Q: The target is a stress-response A/B barrel domain-containing protein from Bacillota.

Target sequence: MTHYVLLKFKPGTDLDAVEASVRETYEKLDQLLPFLTDSVVFRNCVDRDSNADLMAVVQLDSSEHLNDYLTHPLHIQMAQDFKDALAARTSFDHN

Starting antibody Fv, numbered sequentially along each chain: VH: QVQLVQSGAEVKKPGESVKVSCKASGYNFTNRMMHWVRQAPGQGLEWMGWIFPVLGFTQYNEKFKGRVTITADKSTSTAYMELSSLRSEDTAVYYCARFGKGDTYWGQGTTVTVSS VL: DIQMTQSPSSLSASVGDRVTITCKASQNKYSFVAWYQQKPGKAPKLLISSKGILASGVPSRFSGSGSGTDFTLTISSLQPEDFATYFCQQTYNRIKTFGQGTKVEIK

A: Every structure and binding outcome here is a computed prediction, not a measurement.

Q: Could heavy V54S/L55F boost affinity for the target?

A: No, it likely reduces binding. In CDR-H2, V54 grazes target T2, Y4 and H94, while L55 rests against target Y4. The variant has no reliable pose, so either the small polar serine or the bulkier phenylalanine could be responsible.

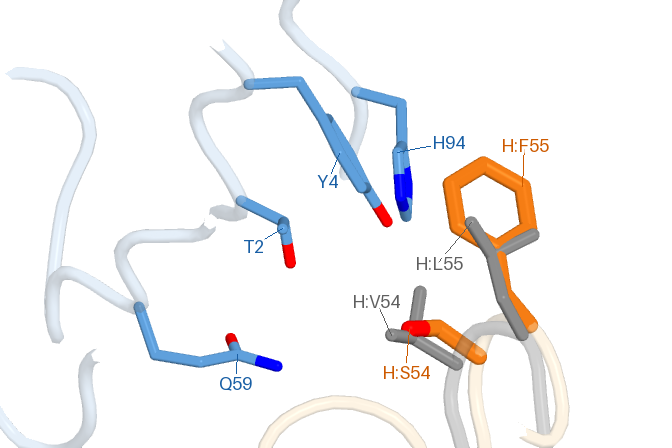
Heavy V54S/L55F near target T2, Y4, Q59 and H94, with old side chains gray, new ones orange and target residues blue. Here and below, any dashes link polar atoms that lie close in one sampled model; the description keeps to bonds found in a majority of the models.

Q: If the binder carried heavy F52T, would binding get stronger?

A: No, it is predicted to weaken sharply. This CDR-H2 ring lies against target V57 and Q59, on the strands. Threonine is probably too short to cover that surface, and no dependable pose emerges.

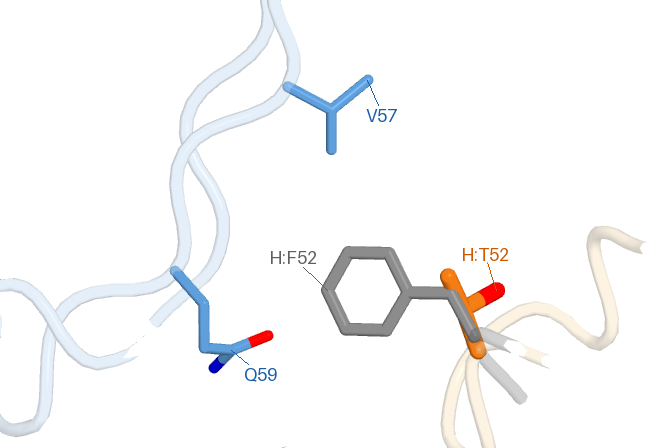
Heavy F52T beside target V57 and Q59.

Q: Does light F32Y damage the interface?

A: No, binding likely holds. Either ring at this CDR-L1 position leans on target Q31, and the added hydroxyl finds no evident partner. The starting sequence remains the working design.

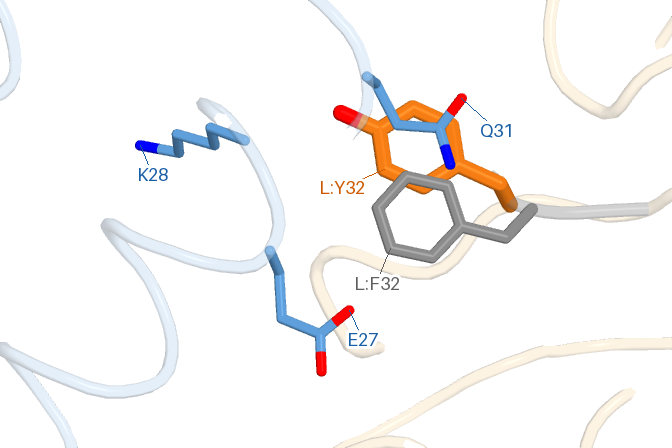
Light F32Y with target E27, K28 and Q31.

Q: Does heavy N31S/R32Y with light F32Y improve binding, or is it a liability?

A: It's a predicted liability. In CDR-H1, N31 touches target Q59, and R32 touches target T37 and forms a salt bridge with target D38. The variant's placement is uncertain. Since light F32Y is neutral alone, suspicion falls on the heavy pair, which shortens one side chain and removes the other's charge.

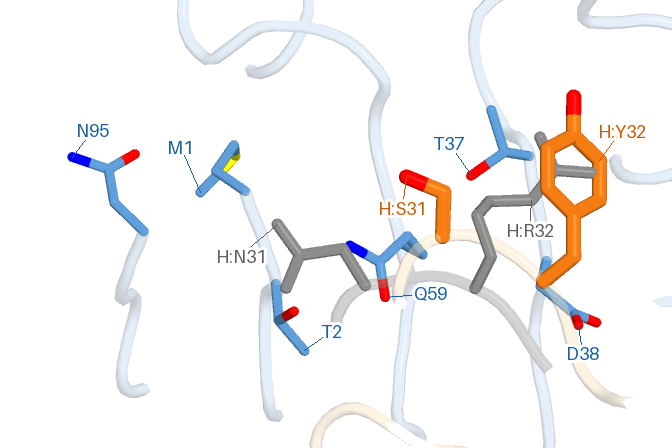
Heavy N31S/R32Y near target T37, D38 and Q59.

Q: Could heavy F57L with light Y30H strengthen binding?

A: No, it likely weakens it. Heavy F57 covers a hydrophobic patch of target F42, M55 and V57, while light Y30 only brushes target E24. Both replacements are smaller, but without a trustworthy pose this round can't separate their effects.

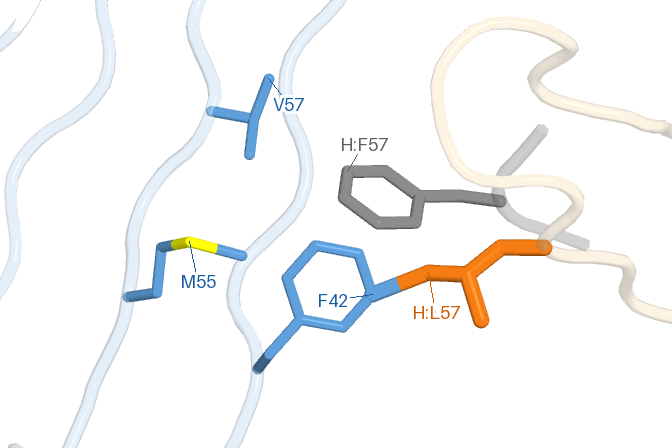
Heavy F57L beside target F42, M55 and V57.

Q: Would heavy M33K make the binder hold more tightly?

A: Yes, binding is predicted to get stronger. Methionine in CDR-H1 lies against target D38 and V40, with a backbone hydrogen bond to D38. Lysine gives up V40 but keeps that bond, adding a salt bridge to target D38 and a hydrogen bond to the backbone of target S39. A positive tip on a flexible chain seems to suit this acidic spot.

The pose also shifts: heavy V54 meets target Q59, heavy L55 moves from target Y4 to T2, and the backbone of heavy K101 bonds to target D30. This becomes the working design.

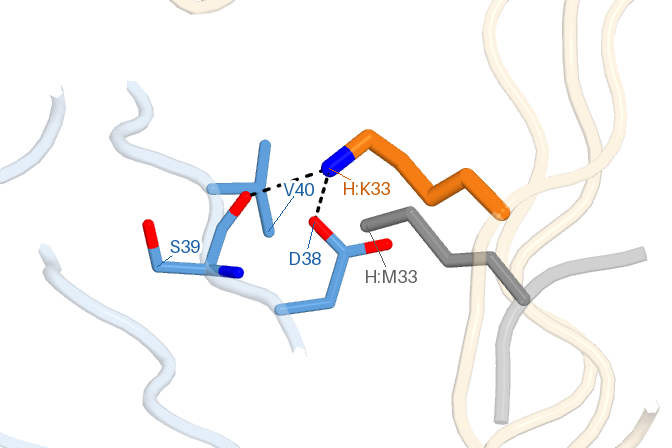
Heavy M33K with target D38, S39 and V40.

Q: Does heavy R32W/K33R harm the interface?

A: Yes, binding likely suffers badly. R32 now hydrogen-bonds to the backbone of target T37, beside the salt bridge from heavy K33. Tryptophan adds bulk and removes a charge, while arginine keeps the neighboring charge in a broader shape. Either could be disruptive, and no reliable pose shows which.

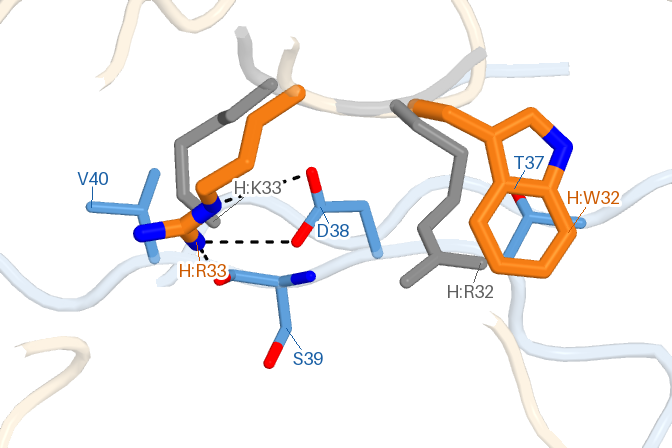
Heavy R32W/K33R near target T37, D38, S39 and V40.

Q: Is heavy G102N with light K51H a help or a liability?

A: It's a serious liability in the predictions. Heavy G102 in CDR-H3 skims target Q31, and light K51 in CDR-L2 rests on that same residue. Asparagine may crowd the loop, or histidine may lack lysine's reach, but the variant can't be placed with confidence.

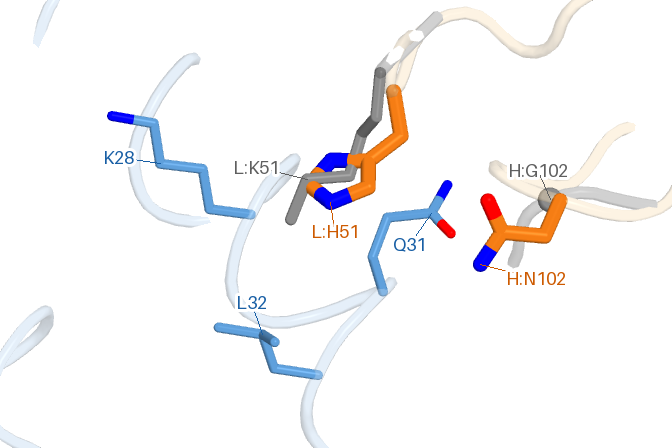
Light K51H and heavy G102N, laid onto the earlier design's pose, near target K28, Q31 and L32.

Q: Could heavy R32Y alone raise affinity?

A: No, it likely lowers it a great deal. Tyrosine still touches target T37 but loses arginine's hydrogen bond to its backbone. Heavy K101 also loses its backbone bond to target D30. Heavy L55 and F57 gain contact with target Y4 and V57, respectively, which apparently doesn't compensate in this background.

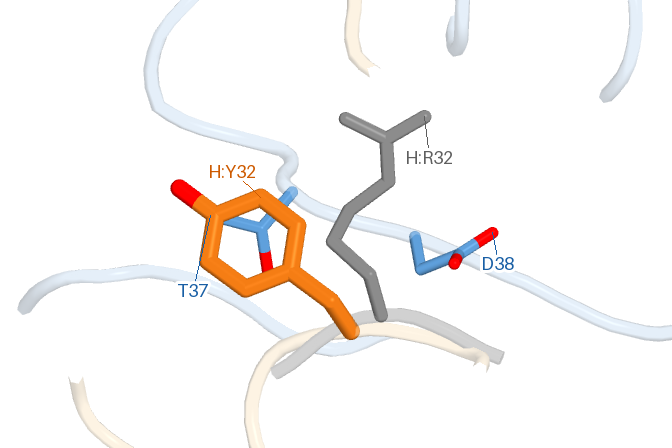
Heavy R32Y beside target T37 and D38.

Q: With heavy K33W/V54H, would binding get stronger?

A: No, it is expected to weaken greatly. Tryptophan can't reproduce lysine's salt bridge to target D38, and histidine puts a polar ring where valine meets target Q59. The lost charge is a plausible cause, though the substitutions come together and yield no convincing pose.

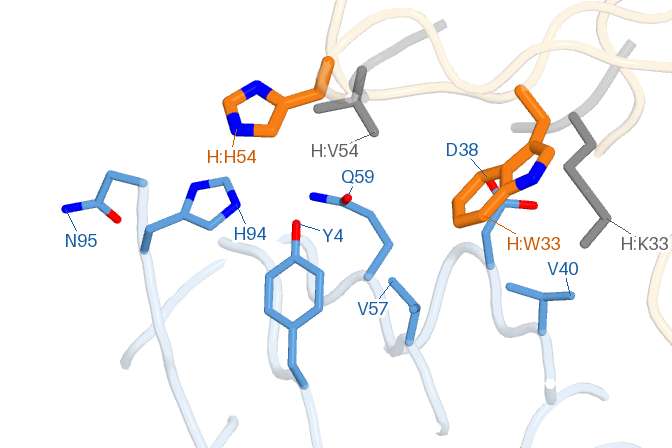
Heavy K33W/V54H near target D38, V40, V57 and Q59.

Q: Does light F32R/Y92S damage the interface?

A: Yes, binding likely suffers heavily. In the working design, F32 lies along target E24, E27 and K28 in a helix, and Y92 of CDR-L3 rests on target R23. Arginine instead contacts target Q31 and forms a salt bridge with target D30, while serine hydrogen-bonds to target E27.

The pose shifts, and heavy N31 and R32 lose their hydrogen bonds to target T37. The new polar contacts seem a poor trade for those bonds and the aromatic packing.

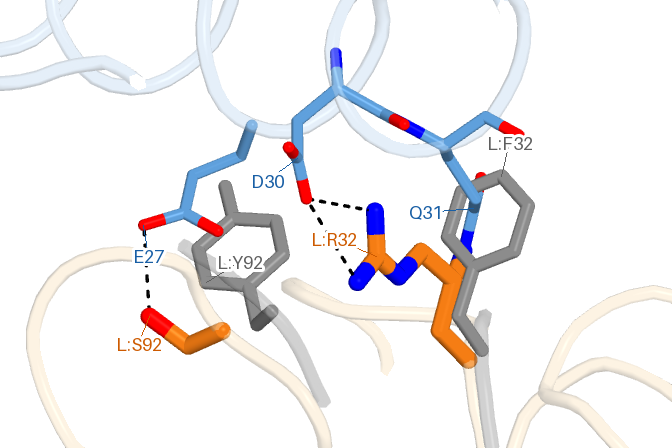
Light F32R/Y92S with target E27, D30 and Q31, the old binder laid onto the new pose.

Q: Does heavy N31S with light T91S help or hurt?

A: It's predicted to hurt considerably. Heavy N31 bonds through its backbone to target T37 and touches target Q59, while light T91 has only glancing contact with target E27. Both side chains shrink, but no dependable pose reveals why the cost is so large.

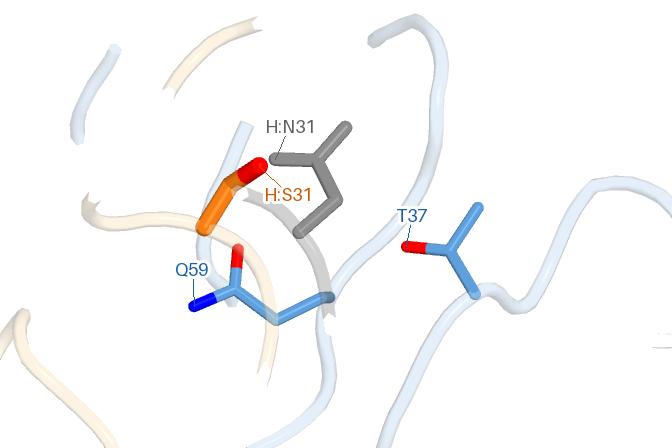
Heavy N31S beside target T37 and Q59.

Q: Could heavy L55Q/G100H boost binding?

A: No, it likely reduces it. Glutamine swaps leucine's contact with target T2 for a hydrogen bond to target Y4. In CDR-H3, G100 grazes target D30, whereas histidine finds no lasting partner. The pose shifts, heavy N31 and V54 leave target Q59, and heavy K101 loses its backbone bond to target D30, which may outweigh the gain.

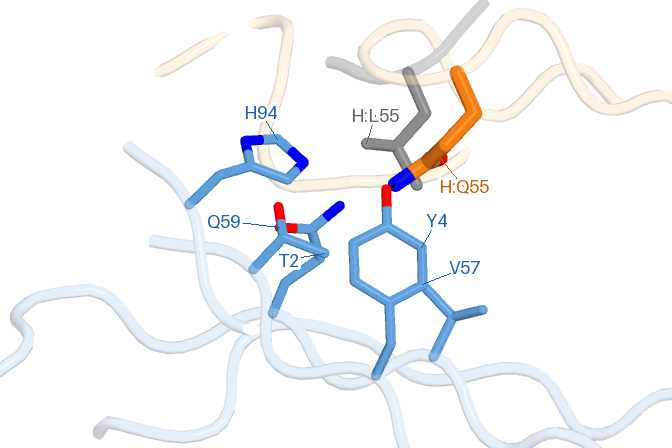
Heavy L55Q near target T2, Y4 and Q59.

Q: If the binder carried light K29I/Y92K, would it bind more strongly?

A: Yes, it is predicted to. K29 in CDR-L1 only brushes target A20, and isoleucine makes no consistent contact. At light position 92, tyrosine's packing against target R23 gives way to a hydrogen bond from the binder's backbone, so lysine's charge isn't an obvious explanation.

Light F32 gains contact with target A20 and R23, while heavy N31 packs against target T37 in place of heavy R32 and K101. The light chain may sit better on the helix, though neither substitution can be credited alone. Both enter the working design.

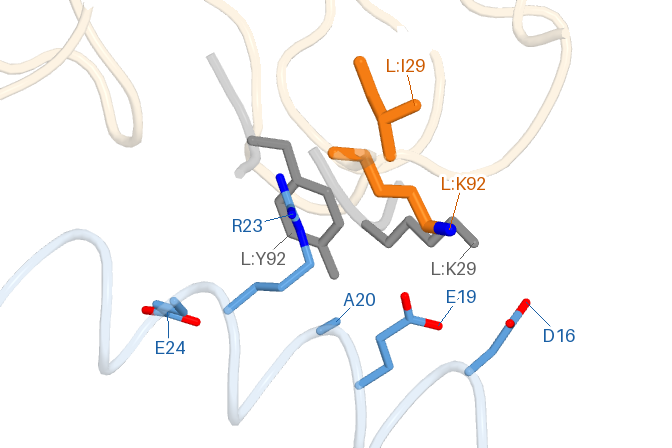
Light K29I/Y92K near target A20, R23 and E24.

Q: Does heavy N31S/K101H impair the interface?

A: Yes, binding likely suffers severely. K101 in CDR-H3 forms a salt bridge with target D30 and hydrogen-bonds to the backbones of target D30, L33 and L36. Shorter and mostly uncharged, histidine loses that network, instead bonding to the backbone of target E27 and touching E27, D30 and Q31.

Serine keeps target T37 but loses target Q59, and heavy R32 loses its salt bridge to target D38. The lysine network looks like the main loss, though it isn't tested alone.

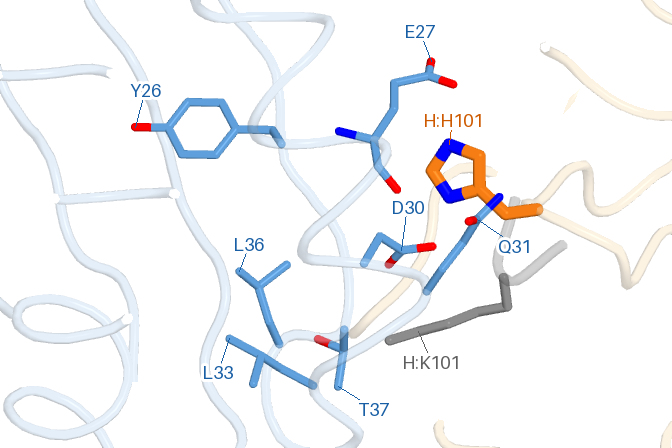
Heavy K101H with target E27, D30, Q31, L33 and L36.

Q: Is heavy F57L alone an improvement or a liability?

A: Neither; it's predicted to be neutral. Leucine touches target F42 as phenylalanine does, although light S50 loses a hydrogen bond to target E27. A hydrophobic side chain seems sufficient here. That hints at light Y30H as the problem in the earlier pairing, but the background has since changed. The working design keeps phenylalanine.

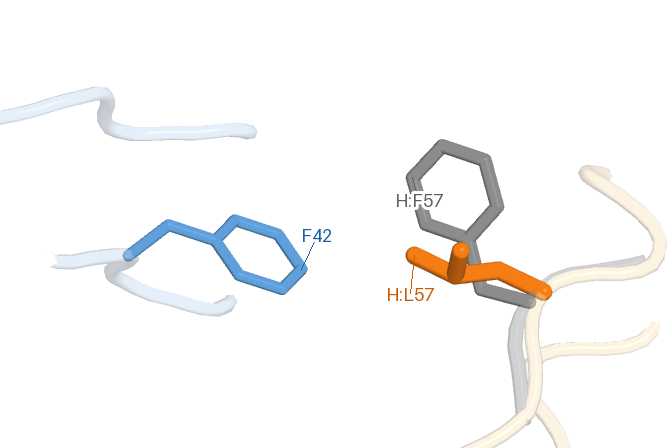
Heavy F57L beside target F42.

Q: Could heavy R32E/G102Q with light S50H increase affinity?

A: No, it likely cuts it sharply. Heavy R32 now forms salt bridges with target D30 and D38, which would probably repel glutamate. The other substitutions add bulk where heavy G102 skims target Q31 and light S50 hydrogen-bonds to target E27. With no reliable pose, the blame can't be divided.

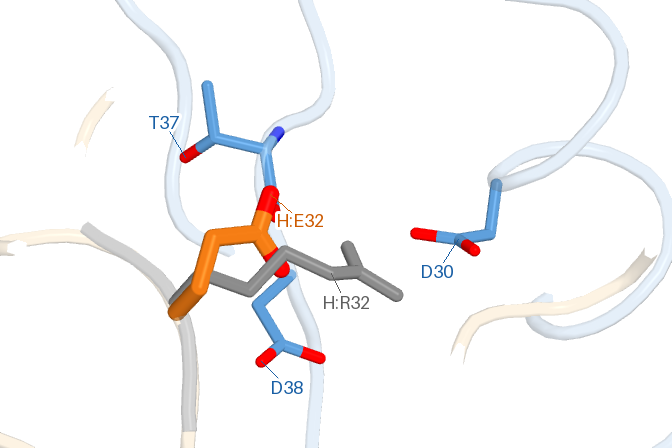
Heavy R32E, laid onto the earlier design's pose, near target D30, T37 and D38.

Q: Would heavy R32Y with light R94Y/K96Y tighten binding?

A: Yes, binding is predicted to get stronger. In CDR-L3, R94 touches target F42, whereas tyrosine packs against target R23, V40 and V41 and hydrogen-bonds to R23 and the backbone of V41. Light position 96 has no steady contact either way. Heavy Y32 gives up arginine's salt bridges and hydrogen bond and simply rests on target T37. Elsewhere, heavy N31 gains a hydrogen bond to target Q59, and light K51 meets target K28.

Since heavy R32Y alone is costly in an earlier background, light Y94 plausibly drives the gain, but no variant isolates it. All three are carried forward.

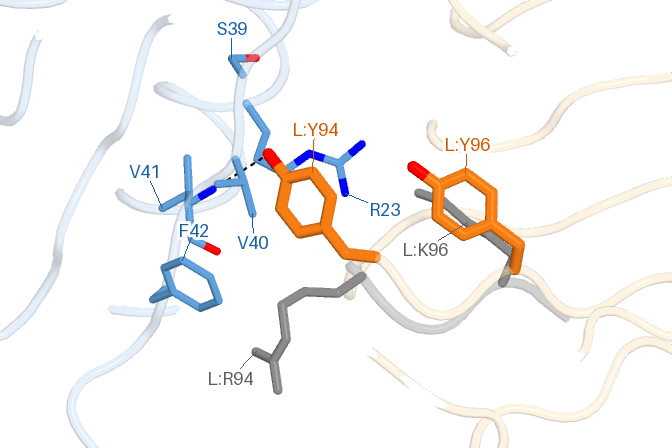
Light R94Y/K96Y near target R23, V40, V41 and F42.

Q: Which design comes out best overall?

A: The one with heavy R32Y/M33K and light K29I/Y92K/R94Y/K96Y. It has a confidently modelled interface and is predicted to bind far better than the start.

Its sequence: VH: QVQLVQSGAEVKKPGESVKVSCKASGYNFTNYKMHWVRQAPGQGLEWMGWIFPVLGFTQYNEKFKGRVTITADKSTSTAYMELSSLRSEDTAVYYCARFGKGDTYWGQGTTVTVSS VL: DIQMTQSPSSLSASVGDRVTITCKASQNIYSFVAWYQQKPGKAPKLLISSKGILASGVPSRFSGSGSGTDFTLTISSLQPEDFATYFCQQTKNYIYTFGQGTKVEIK

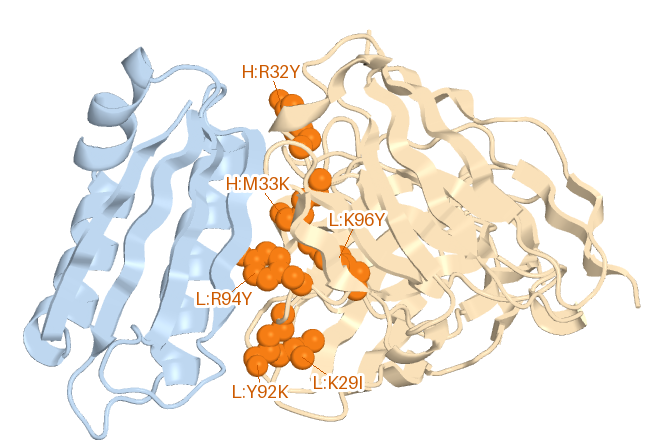
The whole final complex, with the target pale blue, the binder pale orange and side chains that differ from the start as orange spheres.

Q: What does this target want from a binder?

A: The predictions favor lysines at heavy 33 and 101, each pairing with an aspartate, target D38 or D30, and bonding to nearby backbone. Along the strands they favor hydrophobic cover: heavy W50 on target V40, heavy F52 on target V40 and Q59, and phenylalanine or leucine at heavy 57 on target F42. Heavy N31 supplies hydrogen bonds to target T37 and Q59.

On the helix, the favored design has aromatic rings at light 30 and 32, and backbone bonds from light 91 and 92 to target R23. Light Y94 links that arginine to the strand at target V41, using both ring and hydroxyl.

The predictions argue against shrinking heavy F52 to threonine and, less directly, against replacing either lysine, putting an acid near target D30 and D38, or enlarging heavy G100 and G102. Tyrosine at heavy 32 is favored only alongside the light-chain changes, and a new polar contact seems of little use if it displaces those already there.